Reading a nanobody interface on a cold shock protein

The starting design was a nanobody modelled against a CspA family cold shock protein from Rhodobacterales, with all three CDR loops and part of its framework touching the target.

Target, possibly one domain of the protein: MLGLVLWFNPEARVGMIWCDDQGPLAFLAPEVDLPHGREALDCGDQITFSVEMRDDVRYVRDVLSVTSAMGATDPREILAGYHSTREAESHLSIVA

Starting nanobody: QVQLVESGGGLVQAGGSLRLSCAASGYTDSIVYMGWFRQAPGKEREGVAAMSLEKGLKLYADSVKGRFTISRDKGKNTVYLQMDSLKPEDTATYYCAAGTLSSRGTLSQHWGQGTQVTVSS

Co-folded model of the target and the binder:
Amino acid sequence: MLGLVLWFNPEARVGMIWCDDQGPLAFLAPEVDLPHGREALDCGDQITFSVEMRDDVRYVRDVLSVTSAMGATDPREILAGYHSTREAESHLSIVA
Amino acid sequence: QVQLVESGGGLVQAGGSLRLSCAASGYTDSIVYMGWFRQAPGKEREGVAAMSLEKGLKLYADSVKGRFTISRDKGKNTVYLQMDSLKPEDTATYYCAAGTLSSRGTLSQHWGQGTQVTVSS
Repeated sequence: MLGLVLWFNPEARVGMIWCDDQGPLAFLAPEVDLPHGREALDCGDQITFSVEMRDDVRYVRDVLSVTSAMGATDPREILAGYHSTREAESHLSIVA
Repeated sequence: QVQLVESGGGLVQAGGSLRLSCAASGYTDSIVYMGWFRQAPGKEREGVAAMSLEKGLKLYADSVKGRFTISRDKGKNTVYLQMDSLKPEDTATYYCAAGTLSSRGTLSQHWGQGTQVTVSS
């Protein structure tokens, strides 16, 4: 699933993800590891992720890739061969 | 506790415009995002637009991009949804949502009661 980071707090390591299926927001809990040793997300970052439902709340299960809102992709993610740069445009948009 | 009150819904002809408002009250300093969701009869609730209050990032569903604009009043925790070029497909109950982060790091989501928007052809 694709999504955009709506909001993220780096101290608490919690965030909310706007999902491309237009369904419930996905909660990113502190225990979820970010790929390639990444420690934080920024508003507007695009993520590829899996979800699960817990007590009627959608949660992020695994984060597979992160693309920066400024368009830069982490070189480690490119080397891992997992990167999606064009598909976010079909369902989500950012207006600064 | 945070309370959300929506207003501005109504009946409008296709091609028309409406402006929805959502005023937050109570312990509003903990609000980190606000947004709009909608639900048509027989459908699941879907996201329409949202914004981060700290950084001002705005997100839209593709079906409303270029027609709807989310904005806020900086002096109040009030967000607006300007809906232009309305289509019958936009007919739904529109819900305001807000997310709050406690000092202990607990994220909670709050909903308004909803306001009806009906777009006739």

Residues are numbered sequentially along each chain, not by an antibody scheme. CDR1 and CDR3 lay over the target's strand residues Trp7 and Met16. CDR2 covered the target's Leu4, Leu6 and Trp18, while the framework met its loop residues Gln22 and Leu25. All structures and changes in binding described here were computed, not measured.

Round 1 introduced p.Leu101Ser/p.Leu107Gly in CDR3. Leu101 had rested on the target's Trp7 and Asn9, and Leu107 on its Trp7, Met16 and Phe27. Predicted affinity fell, and no reliable pose emerged. Stripping nonpolar cover from Trp7 was a plausible cause, though the two mutations could not be judged separately.

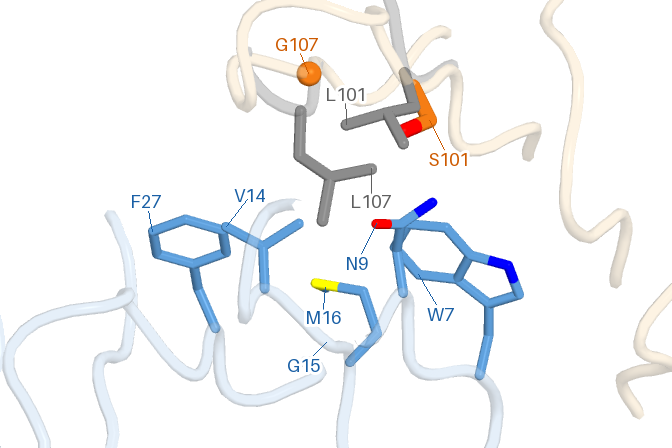
p.Leu101Ser/p.Leu107Gly on the earlier pose near target Trp7, Asn9, Met16 and Phe27, with old side chains gray, new ones orange and target residues blue. Dashes in these pictures mark polar contacts in a single prediction; the discussion ignores those that don't recur across predictions.

Round 2 tried p.Ser52Val in CDR2, where serine only grazed the target's Leu6, Trp7 and Cys43. The variant scored below the starting design and could not be placed with confidence. Valine's branched, nonpolar side chain may have fitted this spot poorly.

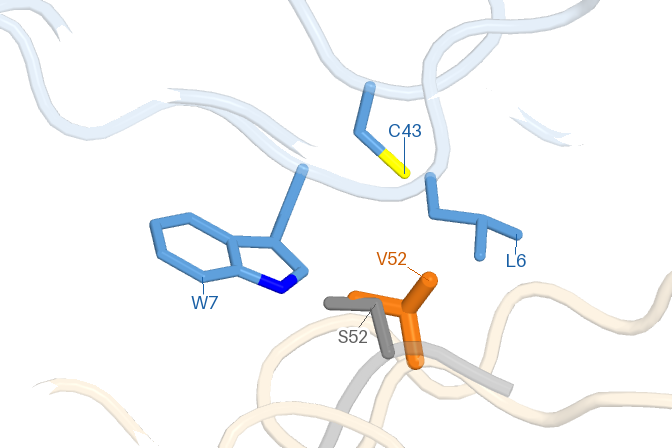
p.Ser52Val beside target Leu6, Trp7 and Cys43.

Round 3 replaced the same lightly touching serine through p.Ser52Asn. Predicted affinity rose sharply, making this the best design so far. Asn52 formed a hydrogen bond to the backbone of the target's Leu6. Its amide probably reached a polar partner that serine was too short to engage.

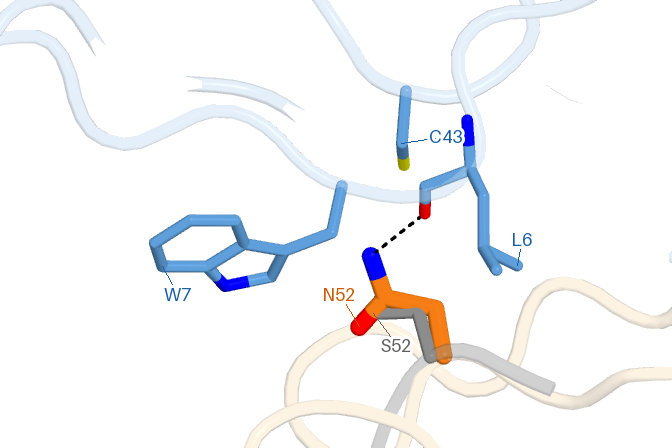
p.Ser52Asn beside target Leu6, Trp7 and Cys43.

In round 4, p.Tyr33Phe removed the hydroxyl from a CDR1 residue lying against the target's Leu6, Met16 and Leu25. The modelled interaction got much weaker. Phenylalanine kept the same partners, so the contacts did not explain the loss, although the result suggested a role for the hydroxyl.

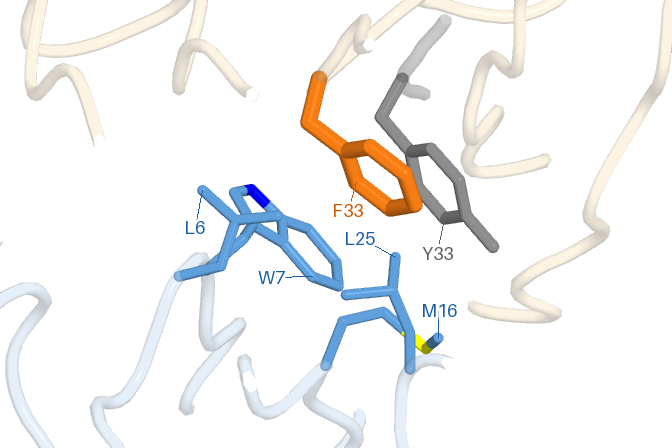
p.Tyr33Phe among target Leu6, Trp7, Met16 and Leu25.

Round 5 tested p.Leu59Tyr in CDR2, at a leucine nestled against the target's Leu4, Leu6, Trp18 and Ile94. The variant was predicted to bind far more weakly. Tyrosine made hydrogen bonds to the target backbone at Val5, Leu6 and Gly44, but no longer touched Trp18. The new bonds may not have repaid the cost of burying a polar group and disturbing a close hydrophobic fit.

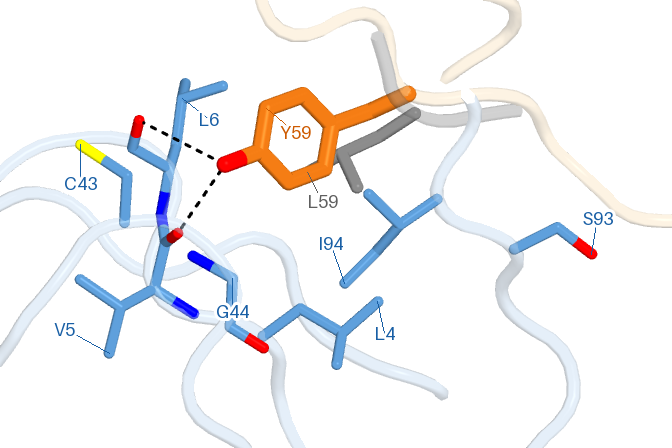
p.Leu59Tyr with target Leu4, Val5, Leu6, Gly44 and Ile94.

Round 6 brought p.Tyr33Met, again changing the tyrosine on the target's Leu6, Met16 and Leu25. It scored below the best design so far. Methionine preserved those contacts, and the binder's Leu107 also reached target Val14. As with phenylalanine, nonpolar packing alone seemed unable to replace tyrosine.

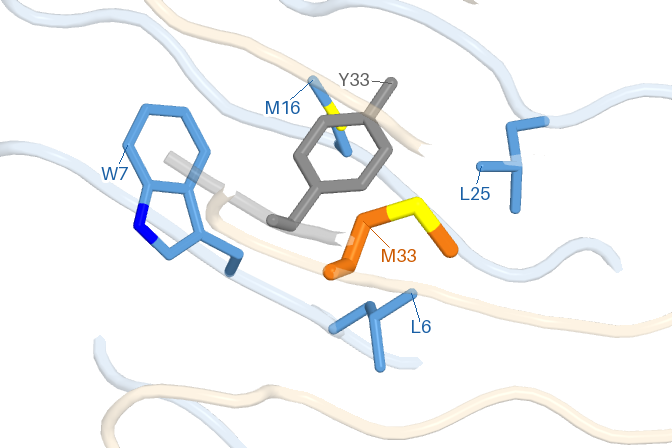
p.Tyr33Met among target Leu6, Trp7, Met16 and Leu25.

Round 7 made p.Ser102Asp at a CDR3 position with no lasting target contact. The modelled interaction got stronger, and the mutation was carried forward alongside Asn52. Aspartate also stayed off the target, so any effect was presumably indirect, perhaps through loop shape or overall charge.

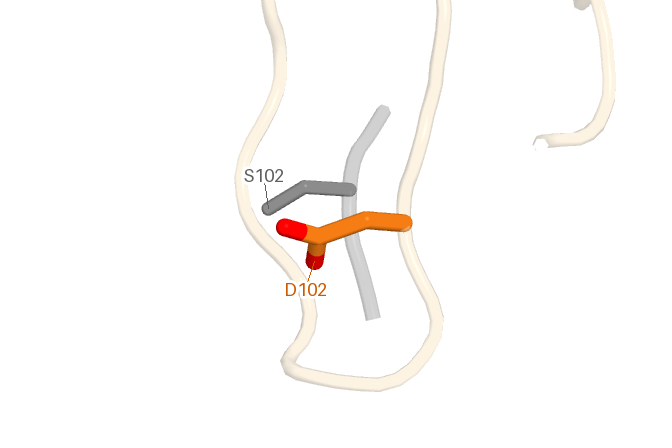
p.Ser102Asp, with no target residue close enough to show.

Round 8 combined p.Asn52Asp/p.Leu101Asp, altering the binder's link to the target's Leu6 backbone and its packing on Trp7 and Asn9. Predicted affinity fell steeply, and the pose became uncertain. An aspartate side chain normally cannot donate a hydrogen bond, and its charge is costly to bury against tryptophan, so either mutation could have been responsible.

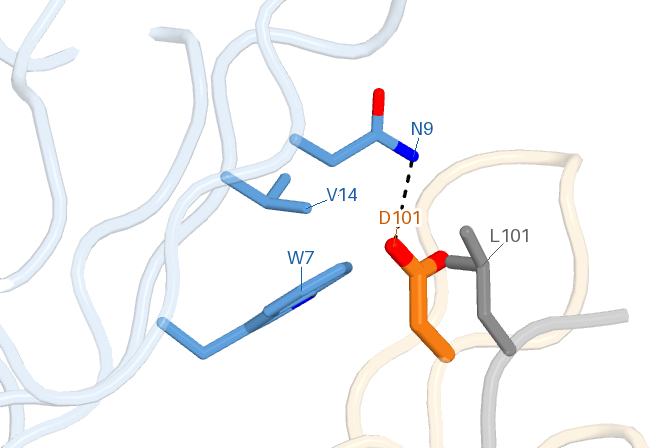
p.Leu101Asp near target Trp7, Asn9 and Val14.

In round 9, p.Leu107Tyr enlarged the CDR3 residue covering the target's Trp7, Met16 and Phe27. This variant was predicted to bind more weakly. Tyrosine retained those partners, and the binder's Leu101 gained target Val14. However, the binder's Tyr33 lost target Met16, and its Glu54 lost a hydrogen bond to target Trp7. The larger ring probably unsettled its neighbours.

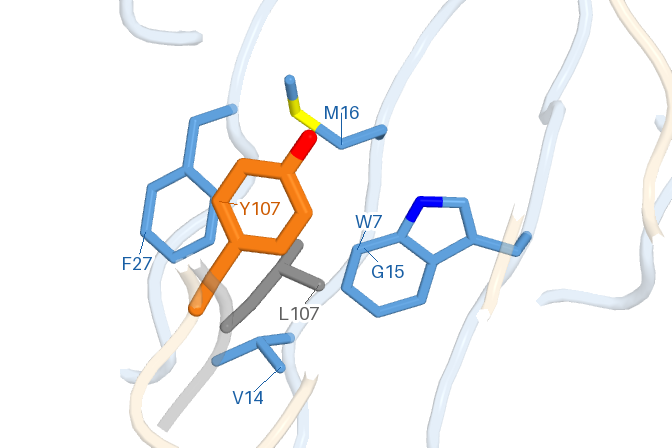
p.Leu107Tyr against target Trp7, Val14, Met16 and Phe27.

Round 10 introduced p.Gln109Phe in CDR3, where glutamine just brushed the target's Met16 and Leu25. It scored far below the best design so far and yielded no dependable pose. Despite the nonpolar surface nearby, there may have been no room for a rigid ring.

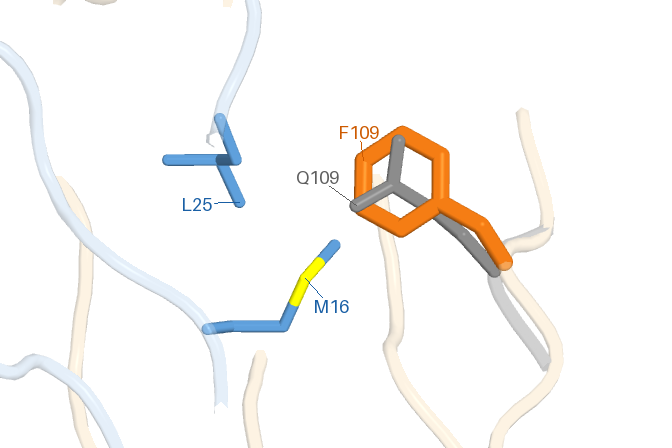
p.Gln109Phe on the earlier pose, near target Met16 and Leu25.

Round 11 paired p.Tyr33Arg/p.Leu107Ile. Both original residues touched the target's Met16, with Tyr33 also on its Leu6 and Leu25, and Leu107 on its Trp7 and Phe27. The modelled interaction got far weaker, with no settled pose. A positive charge on this hydrophobic patch was a likely liability, but isoleucine's different branching could also have contributed.

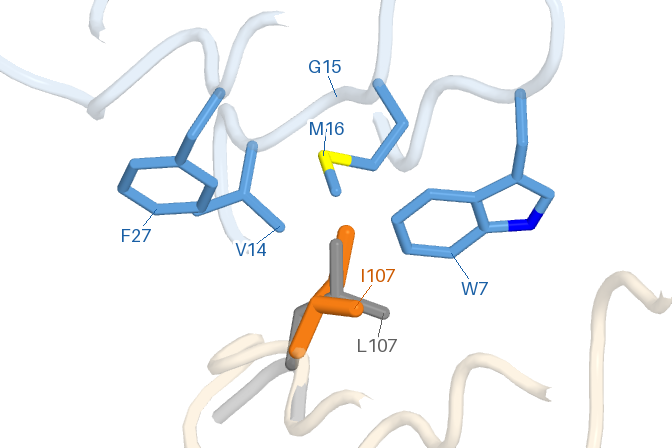
p.Leu107Ile on the earlier pose, near target Trp7, Met16 and Phe27.

Round 12 used p.Leu101Lys alone to replace the leucine on the target's Trp7 and Asn9. Predicted affinity fell a long way, and the complex could not be modelled confidently. Together with the earlier pairs containing serine or aspartate here, this suggested that the site preferred an uncharged, hydrophobic side chain.

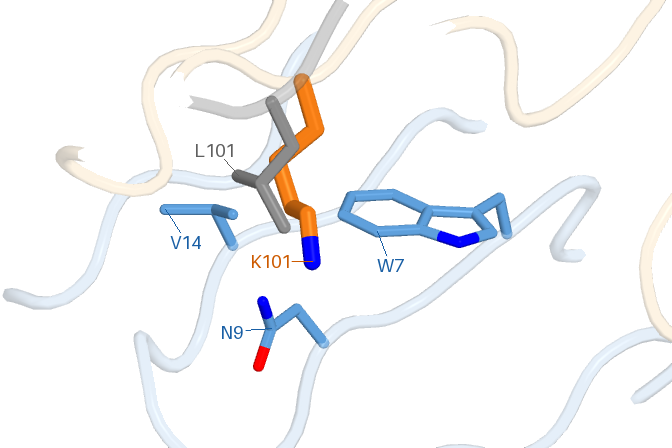
p.Leu101Lys near target Trp7, Asn9 and Val14.

In round 13, p.Asn52Leu exchanged the amide bonded to the target's Leu6 backbone for a hydrocarbon of similar size. The variant was predicted to bind much more weakly and had no trustworthy pose. Like valine, leucine offers no side-chain hydrogen bond, supporting the inference that asparagine's polarity mattered more than its bulk.

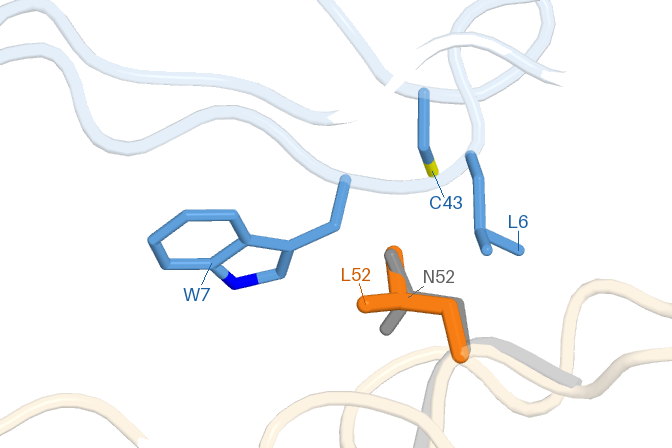
p.Asn52Leu on the earlier pose, beside target Leu6, Trp7 and Cys43.

Round 14 tested p.Leu57Ile/p.Leu59Met in CDR2. At this stage Leu57 touched the target's Cys43, and Leu59 its Leu4, Leu6 and Trp18. The pair scored far below the best design so far. Both replacements kept their partners, while the binder's Asn52 gained contact with target Cys43 and its Lys55 lost it. So small a rearrangement did not readily explain the drop, though exact side-chain shape may have mattered.

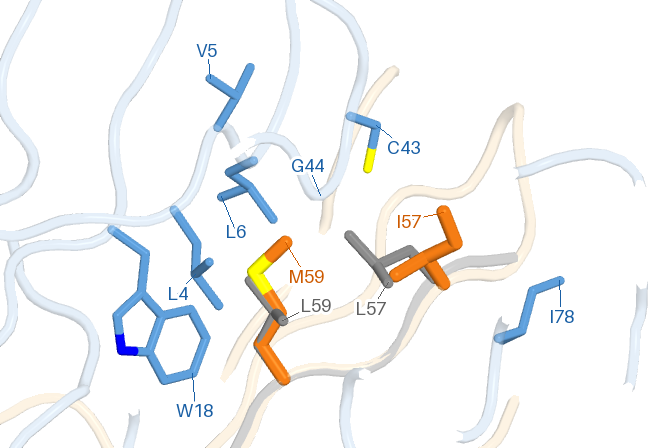
p.Leu57Ile/p.Leu59Met near target Leu4, Leu6, Trp18 and Cys43, with the old binder laid onto the new pose.

Round 15 made p.Lys58Met/p.Thr106Ile, in CDR2 and CDR3 respectively. Lys58 had touched the target's Val95 in the starting design, but by now neither position held a steady contact. Predicted affinity rose, and both mutations were kept. The new side chains made no lasting target contacts either, leaving the gain unexplained and attributable only to the pair.

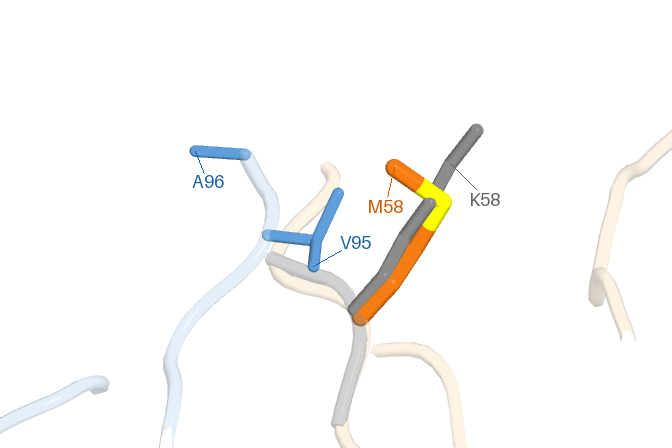
p.Lys58Met near target Val95 and Ala96.

Round 16 tried p.Val32Tyr/p.Gly105Ile. In CDR1, Val32 leaned on the target's Trp7, and in CDR3, Gly105 skimmed its Ala12 and Val14. Predicted affinity stayed about level, and the pair was not adopted. Tyr32 kept Trp7 and added target Met16, while Ile105 found no steady partner. The binder's Leu107 gained target Val14, but its Tyr33 lost Met16, so gains and losses may have cancelled.

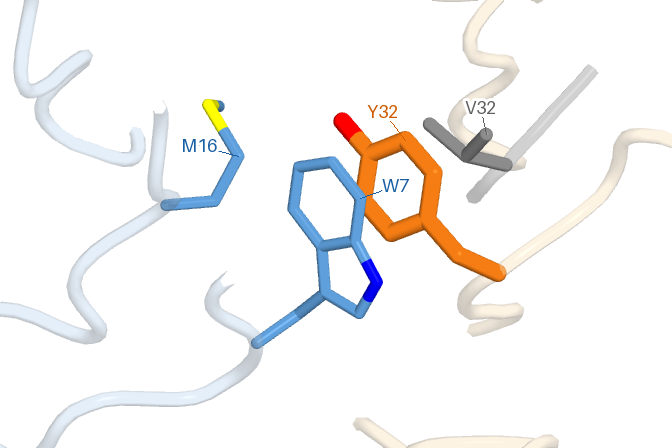
p.Val32Tyr beside target Trp7 and Met16.

The best design overall came from round 15 and carried p.Ser52Asn/p.Lys58Met/p.Ser102Asp/p.Thr106Ile. It was predicted to bind far more tightly than the starting design, with a confidently modelled interface.

Final nanobody: QVQLVESGGGLVQAGGSLRLSCAASGYTDSIVYMGWFRQAPGKEREGVAAMNLEKGLMLYADSVKGRFTISRDKGKNTVYLQMDSLKPEDTATYYCAAGTLDSRGILSQHWGQGTQVTVSS

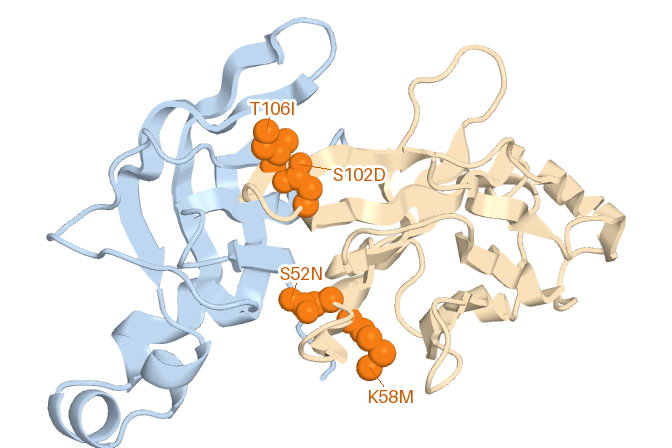
The whole final complex, with the target pale blue, the binder pale orange and side chains that differ from the start as orange spheres.

The predictions favored a binder that covered the target's hydrophobic strand surface with closely fitting side chains. These were the binder's Leu101 and Leu107 around target Trp7, its Tyr33 across target Leu6, Met16 and Leu25, and its Leu59 against target Leu4, Leu6 and Trp18. The binder's Val32, Phe37, Ala50 and Leu57 added further packing. Among the polar contacts, the clearest preference was for a neutral amide at binder position 52 to meet the target's Leu6 backbone, while the binder's Glu54 bonded to target Trp7 and its Gly47 backbone to that of target Gln22. Away from steady contact, the predictions favored Asp102 and the Met58 and Ile106 pair. They disfavored nonpolar side chains at binder position 52, a charge at 101, giving up tyrosine at 33, and aromatic rings at 59, 107 or 109, even where such a ring brought new hydrogen bonds.